The target is the bacterial glycine cleavage system H protein, a small lipoyl carrier that shuttles intermediates between the enzymes of glycine breakdown. Its binding site here combines helix, strand and loop residues, with acidic side chains alongside hydrophobic ones. The binder is a 115-residue nanobody (VHH).

Target sequence: MSAVPENLKYSEDHEWVKIEDNVAIIGITMHAAESLGDIVYIDVDSLGKDLKQFEKFGEIESVKAVSDLFVPVSGKVVEINEELTNNPEYVNEDCYEKGWIIKLEVENSNDLEKLLGSSDYEKII

Starting nanobody sequence: QLQLVESGGGLVQAGGSMRLSCAASRNVAYGVIGWHRQAPGKQRELVAKIDDEGIDYADSVKGRFTISRDNTKNTVYLQMNSLKVEDTAVYYCAAILQFSTVEYWGQGTQVTVSS

This is the structural model for those sequences.
Amino acid sequence: MSAVPENLKYSEDHEWVKIEDNVAIIGITMHAAESLGDIVYIDVDSLGKDLKQFEKFGEIESVKAVSDLFVPVSGKVVEINEELTNNPEYVNEDCYEKGWIIKLEVENSNDLEKLLGSSDYEKII
Amino acid sequence: QLQLVESGGGLVQAGGSMRLSCAASRNVAYGVIGWHRQAPGKQRELVAKIDDEGIDYADSVKGRFTISRDNTKNTVYLQMNSLKVEDTAVYYCAAILQFSTVEYWGQGTQVTVSS
């Protein structure tokens, strides 16, 4: 039921990563969005910070749960999706496209080796 | 991949106390985390766990053991009081991350309670 695009990498914390040159685009998977329920608030206070792989970058709140958000790779947070302030439901509706949450300038490309491909991610959900 | 490392085990006299620690390599605040033990010749059994609904203990340890966690240190503790020889076992930390089906295990720490 939950889509897991083959062209992305995934963390055990249910973040997806799309790499474009040296920039990682990051959001949560459809599985995570469905598990949380209707998203009502996303708080990212990490703009401009250098984060280590799997370090917290923000929080996400649904009608029934709160969860922390963790970076799947080390790097500097360079952009936040400002559309999610007024449209947090984009995460439920279109998590892999309109629902992206941050863009991160990648520090260490070797961090990708610790991430899951789509088939391995499907095994843990 | 989540890694769990137990510490704090050793030899203790019956009636004594001991505190075990489980250091997680990453945040486990929203998952299920707990302690299991395996005595010689016995099946591994749940001792205590924490999840988002609360804390559960095995009947054999209620009132004597207390599980707690410090999410700022990604560490879970098991305080064991009024120890009995029957508590002798290898104690394992185990966790299931939020929204996941996979259970991760530490390598265990030996607790030996002498009479």
């Amino acid at each position: 039921m939950s889509a897991v695009p083959e062209n992305l990498k995934y963390s055990e914390d249910h973040e997806w990563v799309k790499i474009e040159d040296n920039v990682a685009i990051i959001g949560i998977t459809m599985h995570a969005a469905e598990s949380l329920g209707d998203i009502v608030y996303i708080d990212v206070d990490s703009l401009g910070k250098d984060l280590k792989q799997f370090e917290k970058f923000g929080e996400i709140e649904s009608v029934k749960a709160v969860s922390d958000l963790f970076v799947p790779v080390s790097g500097k947070v360079v952009e936040i999706n400002e559309e999610l302030t007024n449209n947090p439901e984009y995460v439920n509706e279109d998590c892999y496209e309109k629902g992206w949450i941050i863009k991160l300038e990648v520090e260490n490309s070797n961090d990708l080796e610790k991430l899951l491909g789509s088939s391995d991610y499907e095994k843990i959900i | 991949q989540l890694q769990l490392v137990e510490s704090g085990g050793g030899l203790v006299q019956a009636g004594g106390s001991m505190r075990l620690s489980c250091a997680a390599s990453r945040n486990v605040a929203y998952g299920v985390i707990g302690w299991h033990r395996q005595a010689p010749g016995k099946q591994r059994e749940l001792v205590a766990k924490i999840d988002d609904e609360g804390i559960d203990y095995a009947d054999s340890v209620k009132g004597r053991f207390t599980i707690s966690r410090d999410n700022t240190k990604n560490t879970v503790y098991l305080q064991m009081n009024s120890l009995k020889v029957e508590d002798t076992a290898v104690y394992y930390c185990a966790a299931i991350l939020q929204f996941s089906t996979v259970e991760y295990w530490g390598q265990g720490t030996q607790v030996t309670v002498s009479s």

Numbering is sequential along each chain and follows no antibody scheme. At the start, the nanobody's CDR1 meets target E12, D13, F54, S67, D68 and F70, while CDR3 meets target E12, H14, H31, S35, L36, S67 and I124. All structures and effects described are computed, and none is measured. Each trial makes replacements in the best design so far, called the template.

## Trial 1: R26S/T101P

Introduced into the template, R26S/T101P produces a large loss in predicted binding. In the template, CDR1 residue R26 forms salt bridges with target E12 and D13 and rests against F54, while CDR3 residue T101 hydrogen-bonds to the backbone of target I124. Serine lacks arginine's charge and reach, and proline cannot donate hydrogen bonds. The variant cannot be placed reliably, so neither effect is singled out, and the template stays.

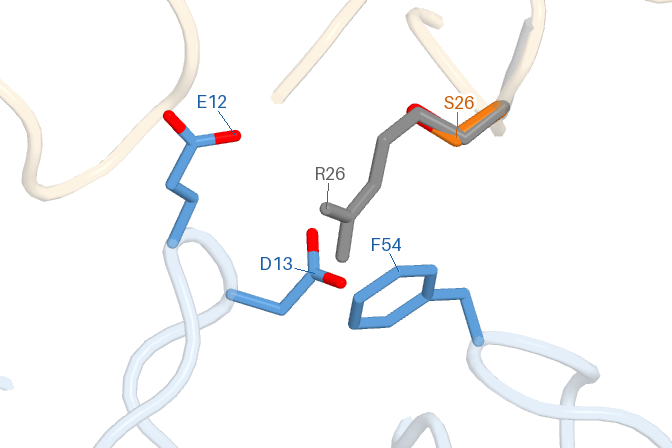
R26S overlaid on the template pose near target E12, D13 and F54, with the old side chain gray, the new one orange and target residues blue. Each close-up shows one of several predicted models, with close polar atoms joined by dashes; only those that persist from model to model count as bonds in the text.

## Trial 2: R26I/F99D

For R26I/F99D, predicted affinity is severely compromised. CDR3 residue F99 normally lies against target H14, S35 and L36, with a backbone hydrogen bond to H31. No dependable complex emerges, but aspartate would bring charge into this packing site, and isoleucine would forfeit the R26 salt bridges. Neither replacement is kept.

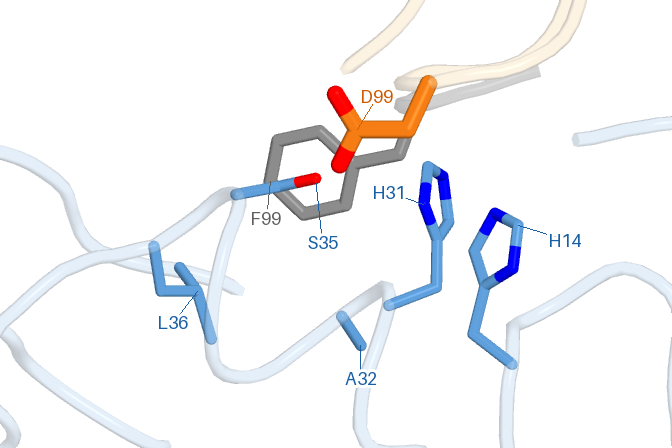
F99D overlaid on the template pose among target H14, H31, A32, S35 and L36.

## Trial 3: Y30H/Y104F

The prediction for Y30H/Y104F is essentially unchanged binding. CDR1 residue Y30 contacts target S67 and D68 and hydrogen-bonds to D68, whereas histidine only grazes this stretch. In CDR3, F104 gives up the tyrosine's hydrogen bond and most of its contact with target E12. Both tyrosine hydrogen bonds therefore appear dispensable, although the template is retained.

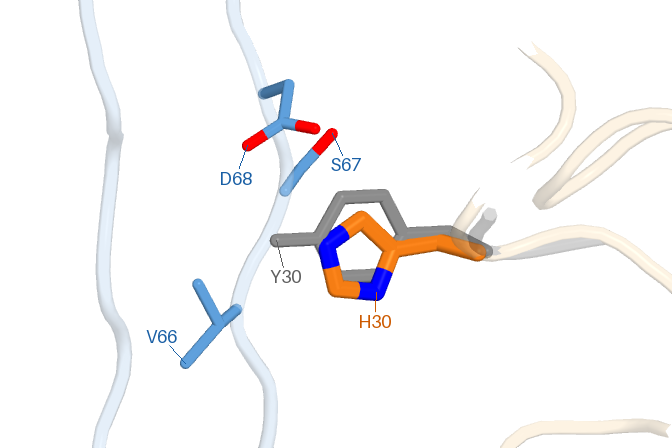
Y30H beside target V66, S67 and D68.

## Trial 4: F99Q/T101V

In this binder, F99Q/T101V reduces predicted binding. Glutamine puts a flexible amide where an aromatic ring met target H14, S35 and L36, and valine removes the hydroxyl that bonded to the backbone of target I124. Either could contribute, but the variant's placement is too uncertain to define new contacts. The template stays.

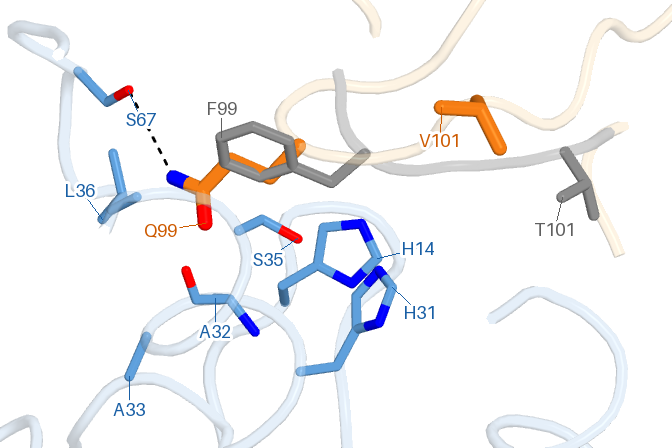
F99Q/T101V with target residues including H14, H31, S35 and L36.

## Trial 5: Q98L/T101P

Relative to the template, Q98L/T101P is predicted to favor complex formation. In CDR3, L98 keeps the backbone hydrogen bond to target H14 but loses glutamine's bond to S67. P101 trades hydrogen bonds with target I124 for packing against I125. Elsewhere, binder N27 and S100 gain hydrogen bonds to the backbones of target F54 and I124, respectively, while binder Y30 loses its contacts.

The loops appear to settle differently, and the gain belongs to the pair, which enters the template. Since proline is accommodated here, R26S becomes the likelier cause of the loss in trial 1.

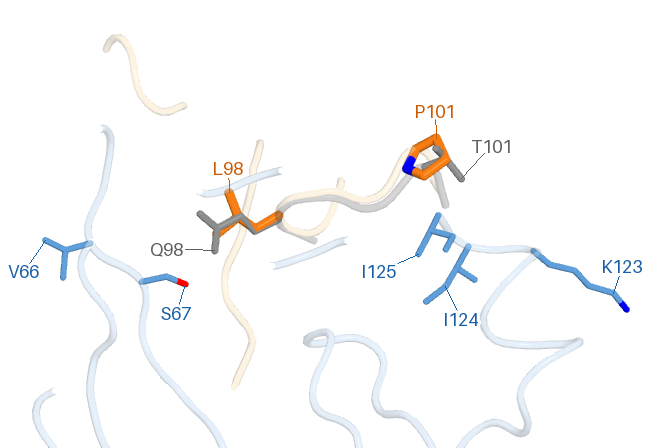
Q98L/T101P with target V66, S67, K123, I124 and I125.

## Trial 6: N27R/F99Y

Introducing N27R/F99Y produces a large loss in computed binding. Template N27 bonds to the backbone of target F54 and lies against F70, where a long arginine may not fit. Tyrosine preserves the ring at 99 but adds a hydroxyl that the site around target L36 may not accept. Without a trustworthy pose, both explanations are tentative, and the pair is dropped.

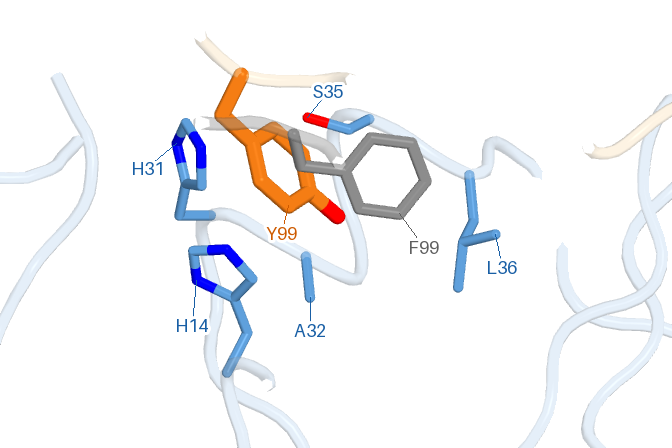
F99Y among target H14, H31, A32, S35 and L36.

## Trial 7: S100T/Y104R

With S100T/Y104R, modelled affinity falls sharply. In the template, CDR3 residues S100 and Y104 hydrogen-bond to the target's I124 backbone and E12, respectively. Threonine retains a hydroxyl and arginine could pair with glutamate, yet no reliable binding mode results. Branching at 100 or loss of the ring at 104 may be responsible. The template stays.

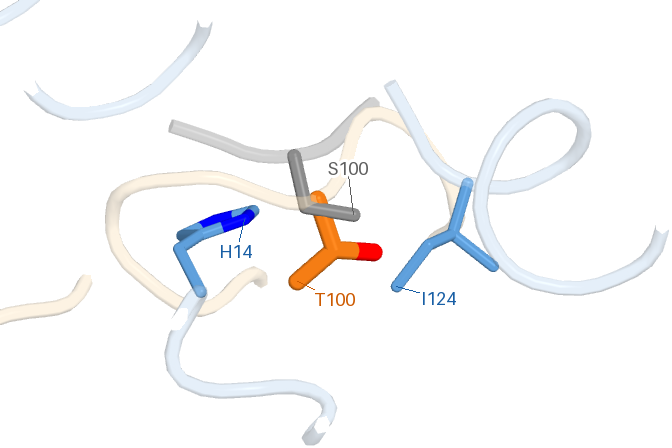
S100T overlaid on the template pose near target H14 and I124.

## Trial 8: S100F/P101K

The prediction for S100F/P101K is greatly reduced binding. Phenylalanine cannot reproduce serine's hydrogen bond to target I124 and may crowd the loop. Lysine replaces the rigid proline ring against target I125 with a flexible, charged chain. The new contacts cannot be assigned, and neither replacement is kept.

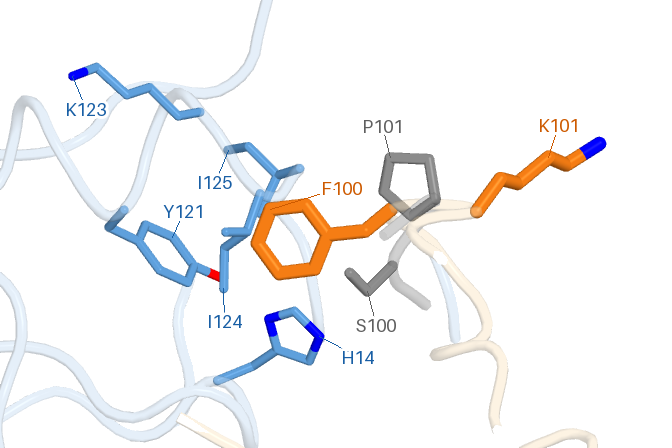
S100F/P101K overlaid on the template pose near target H14, Y121, K123, I124 and I125.

## Trial 9: L98M/F99M

In this binder, L98M/F99M strongly reduces expected binding. Template L98 and F99 make backbone hydrogen bonds to target H14 and H31, and F99 adds ring packing. Both positions remain hydrophobic, yet the variant has no well-defined placement, suggesting that side-chain shape matters too. The template is retained.

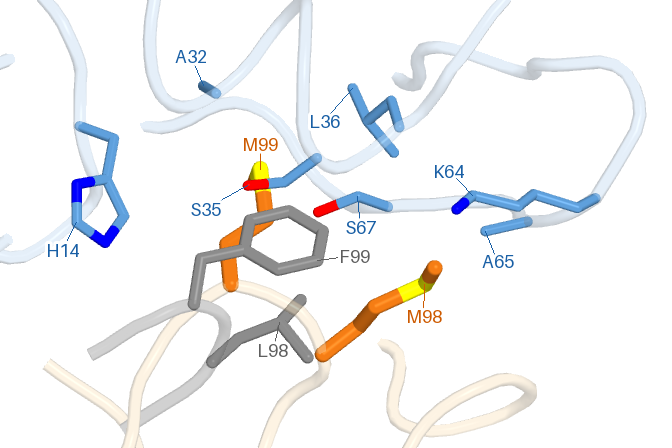
L98M/F99M with target residues including H14, S35, L36 and S67.

## Trial 10: R26N/F99M

Relative to the template, R26N/F99M is predicted to strongly disfavor complex formation. Neutral asparagine cannot form salt bridges with the target's acidic loop, and methionine again removes the ring beside target H14, S35 and L36. The modelled complex is unreliable and the pair is dropped. Two losses sharing F99M cast suspicion on it without isolating it.

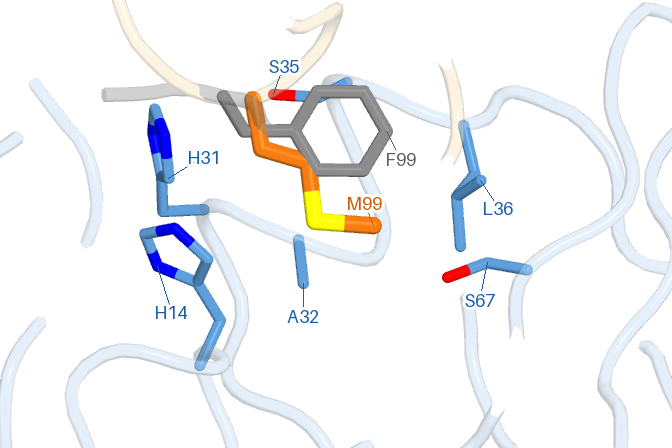
F99M among target H14, H31, A32, S35, L36 and S67.

## Trial 11: A29N/V32E

Introduced into the template, A29N/V32E produces a gain in predicted binding. CDR1 residue A29 only brushes target D13 and F70. N29 hydrogen-bonds through its backbone to target D13 and through its side chain to the D68 backbone, and it rests against F70. Binder position 32 makes no persistent target contact as either valine or glutamate. The asparagine contacts offer a plausible explanation, although an indirect effect of E32 remains possible. Both replacements are carried forward.

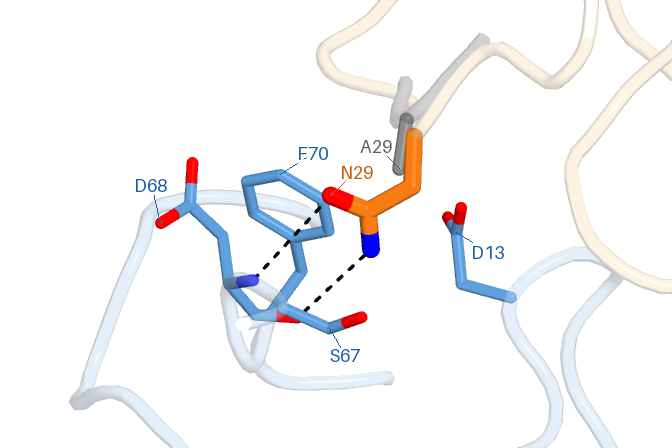
A29N beside target D13, S67, D68 and F70.

## Trial 12: V28A/P101T

For V28A/P101T, predicted affinity is about the same. CDR1 position 28 skims target D13 and F70 with either side chain. T101 regains its hydrogen bonds to target I124 in place of proline's packing against I124 and I125, while binder S100 switches its bond from target I124 to H14. The two arrangements appear comparable, and the template keeps V28 and P101.

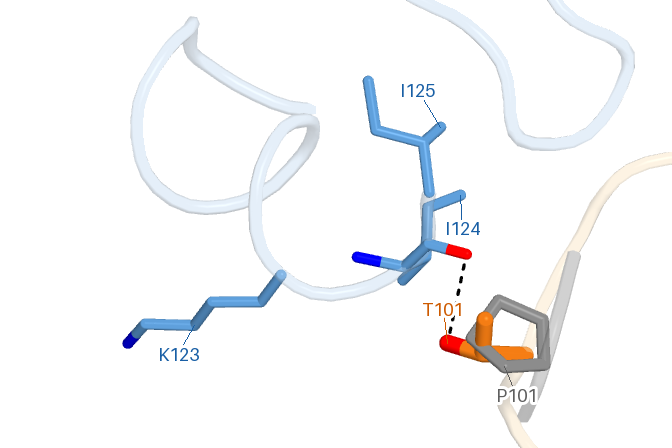
P101T beside target K123, I124 and I125.

## Trial 13: N29K/V102M

The prediction for N29K/V102M is much weaker binding. Lysine might complement the acidic surroundings, but it probably cannot copy the short amide's fit against target D68 and F70. In CDR3, methionine replaces a compact valine that contacts target I124. No credible pose is available to separate these effects, and the template stays.

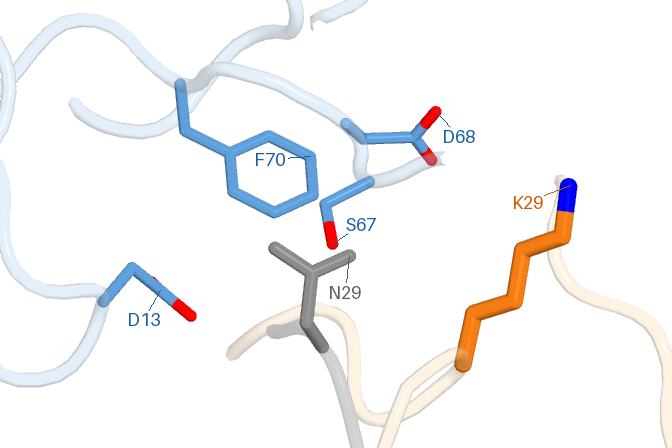
N29K overlaid on the template pose near target D13, S67, D68 and F70.

## Trial 14: V28I/L97Y

In this binder, V28I/L97Y boosts predicted binding. CDR3 residue L97 scarcely reaches target E12, whereas Y97 packs against it. I28, like valine, remains at the margin of target D13 and F70. Binder N29 gains packing with target D68, and framework residue L2 loses its backbone hydrogen bond to target E12. The broad tyrosine ring may cover the glutamate better, though its contribution is not isolated. Both replacements enter the template.

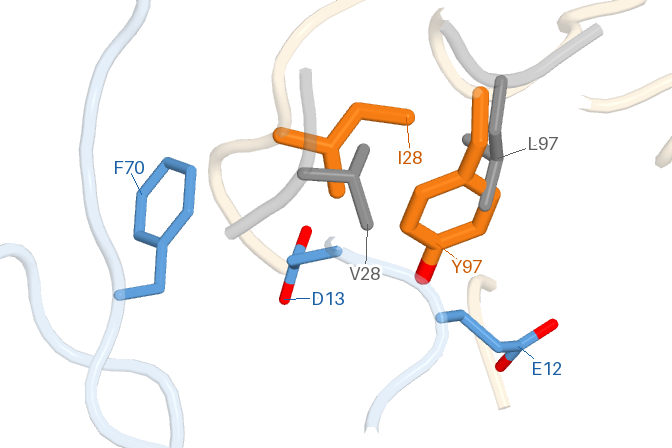
V28I/L97Y with target E12, D13 and F70.

## Trial 15: L98Q/V102I

Relative to the template, L98Q/V102I is predicted to disfavor complex formation. Q98 keeps the backbone bond to target H14 and restores the hydrogen bond to S67, while I102 contacts target I124 as valine does. These contacts do not explain the loss. Together with trial 5, the result is consistent with a preference for leucine at 98, although V102I may also contribute. The template is retained.

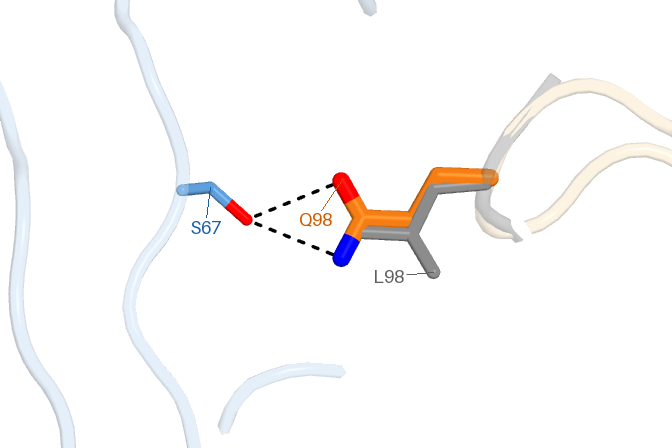
L98Q beside target S67.

## Trial 16: S100W/Y104N

Introducing S100W/Y104N produces a large loss in modelled binding. Tryptophan is far bulkier than the serine bonded to the backbone of target I124, and asparagine may be too short to reach target E12 as Y104 does. The variant's position is unresolved, so these remain inferences. Neither replacement is kept.

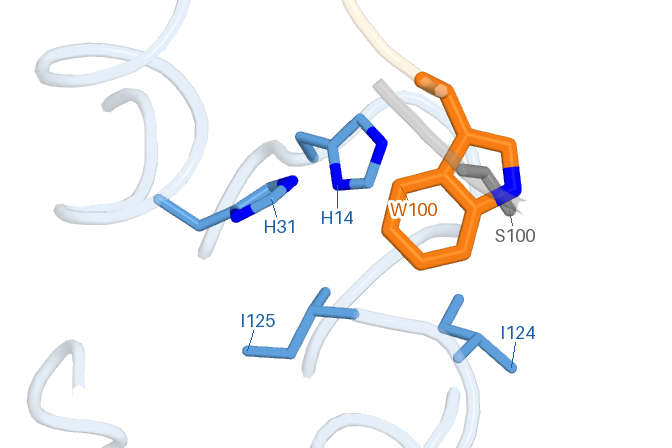
S100W overlaid on the template pose near target H14, H31, I124 and I125.

## Resulting design and target preferences

The best design is the template from trial 14, which differs from the start by V28I/A29N/V32E/L97Y/Q98L/T101P. Its predicted binding is far better than that of the start, and its interface is modelled with confidence.

Final nanobody sequence: QLQLVESGGGLVQAGGSMRLSCAASRNINYGEIGWHRQAPGKQRELVAKIDDEGIDYADSVKGRFTISRDNTKNTVYLQMNSLKVEDTAVYYCAAIYLFSPVEYWGQGTQVTVSS

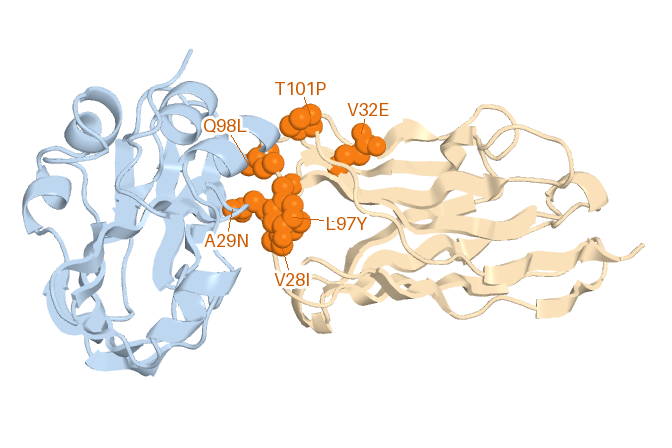
The whole final complex, with the target pale blue, the binder pale orange and side chains that differ from the start as orange spheres.

In CDR1, the predictions favor arginine at 26, which pairs with target D13 and lies against F54. They also favor short amides at 27 and 29, the first against target F70 and the second bonded to the backbone of target D68.

In CDR3, they favor tyrosine at 97 and an aromatic ring at 104 beside target E12, leucine at 98 with its backbone bonded to target H14, and phenylalanine at 99 against target H14, S35 and L36. Compact residues suit the target's C-terminal I124 and I125: serine at 100, proline or threonine at 101, and valine at 102. Binder positions 28 and 30 appear more tolerant.

Because every replacement is tested in a pair, these assignments are inferences. The predictions argue against removing the charge at 26, replacing F99 even with tyrosine or methionine, enlarging S100, or placing long basic side chains at 27, 29 or 104 simply because the site is acidic. Overall, they favor a close fit of shape, and an additional hydrogen bond does not guarantee a gain.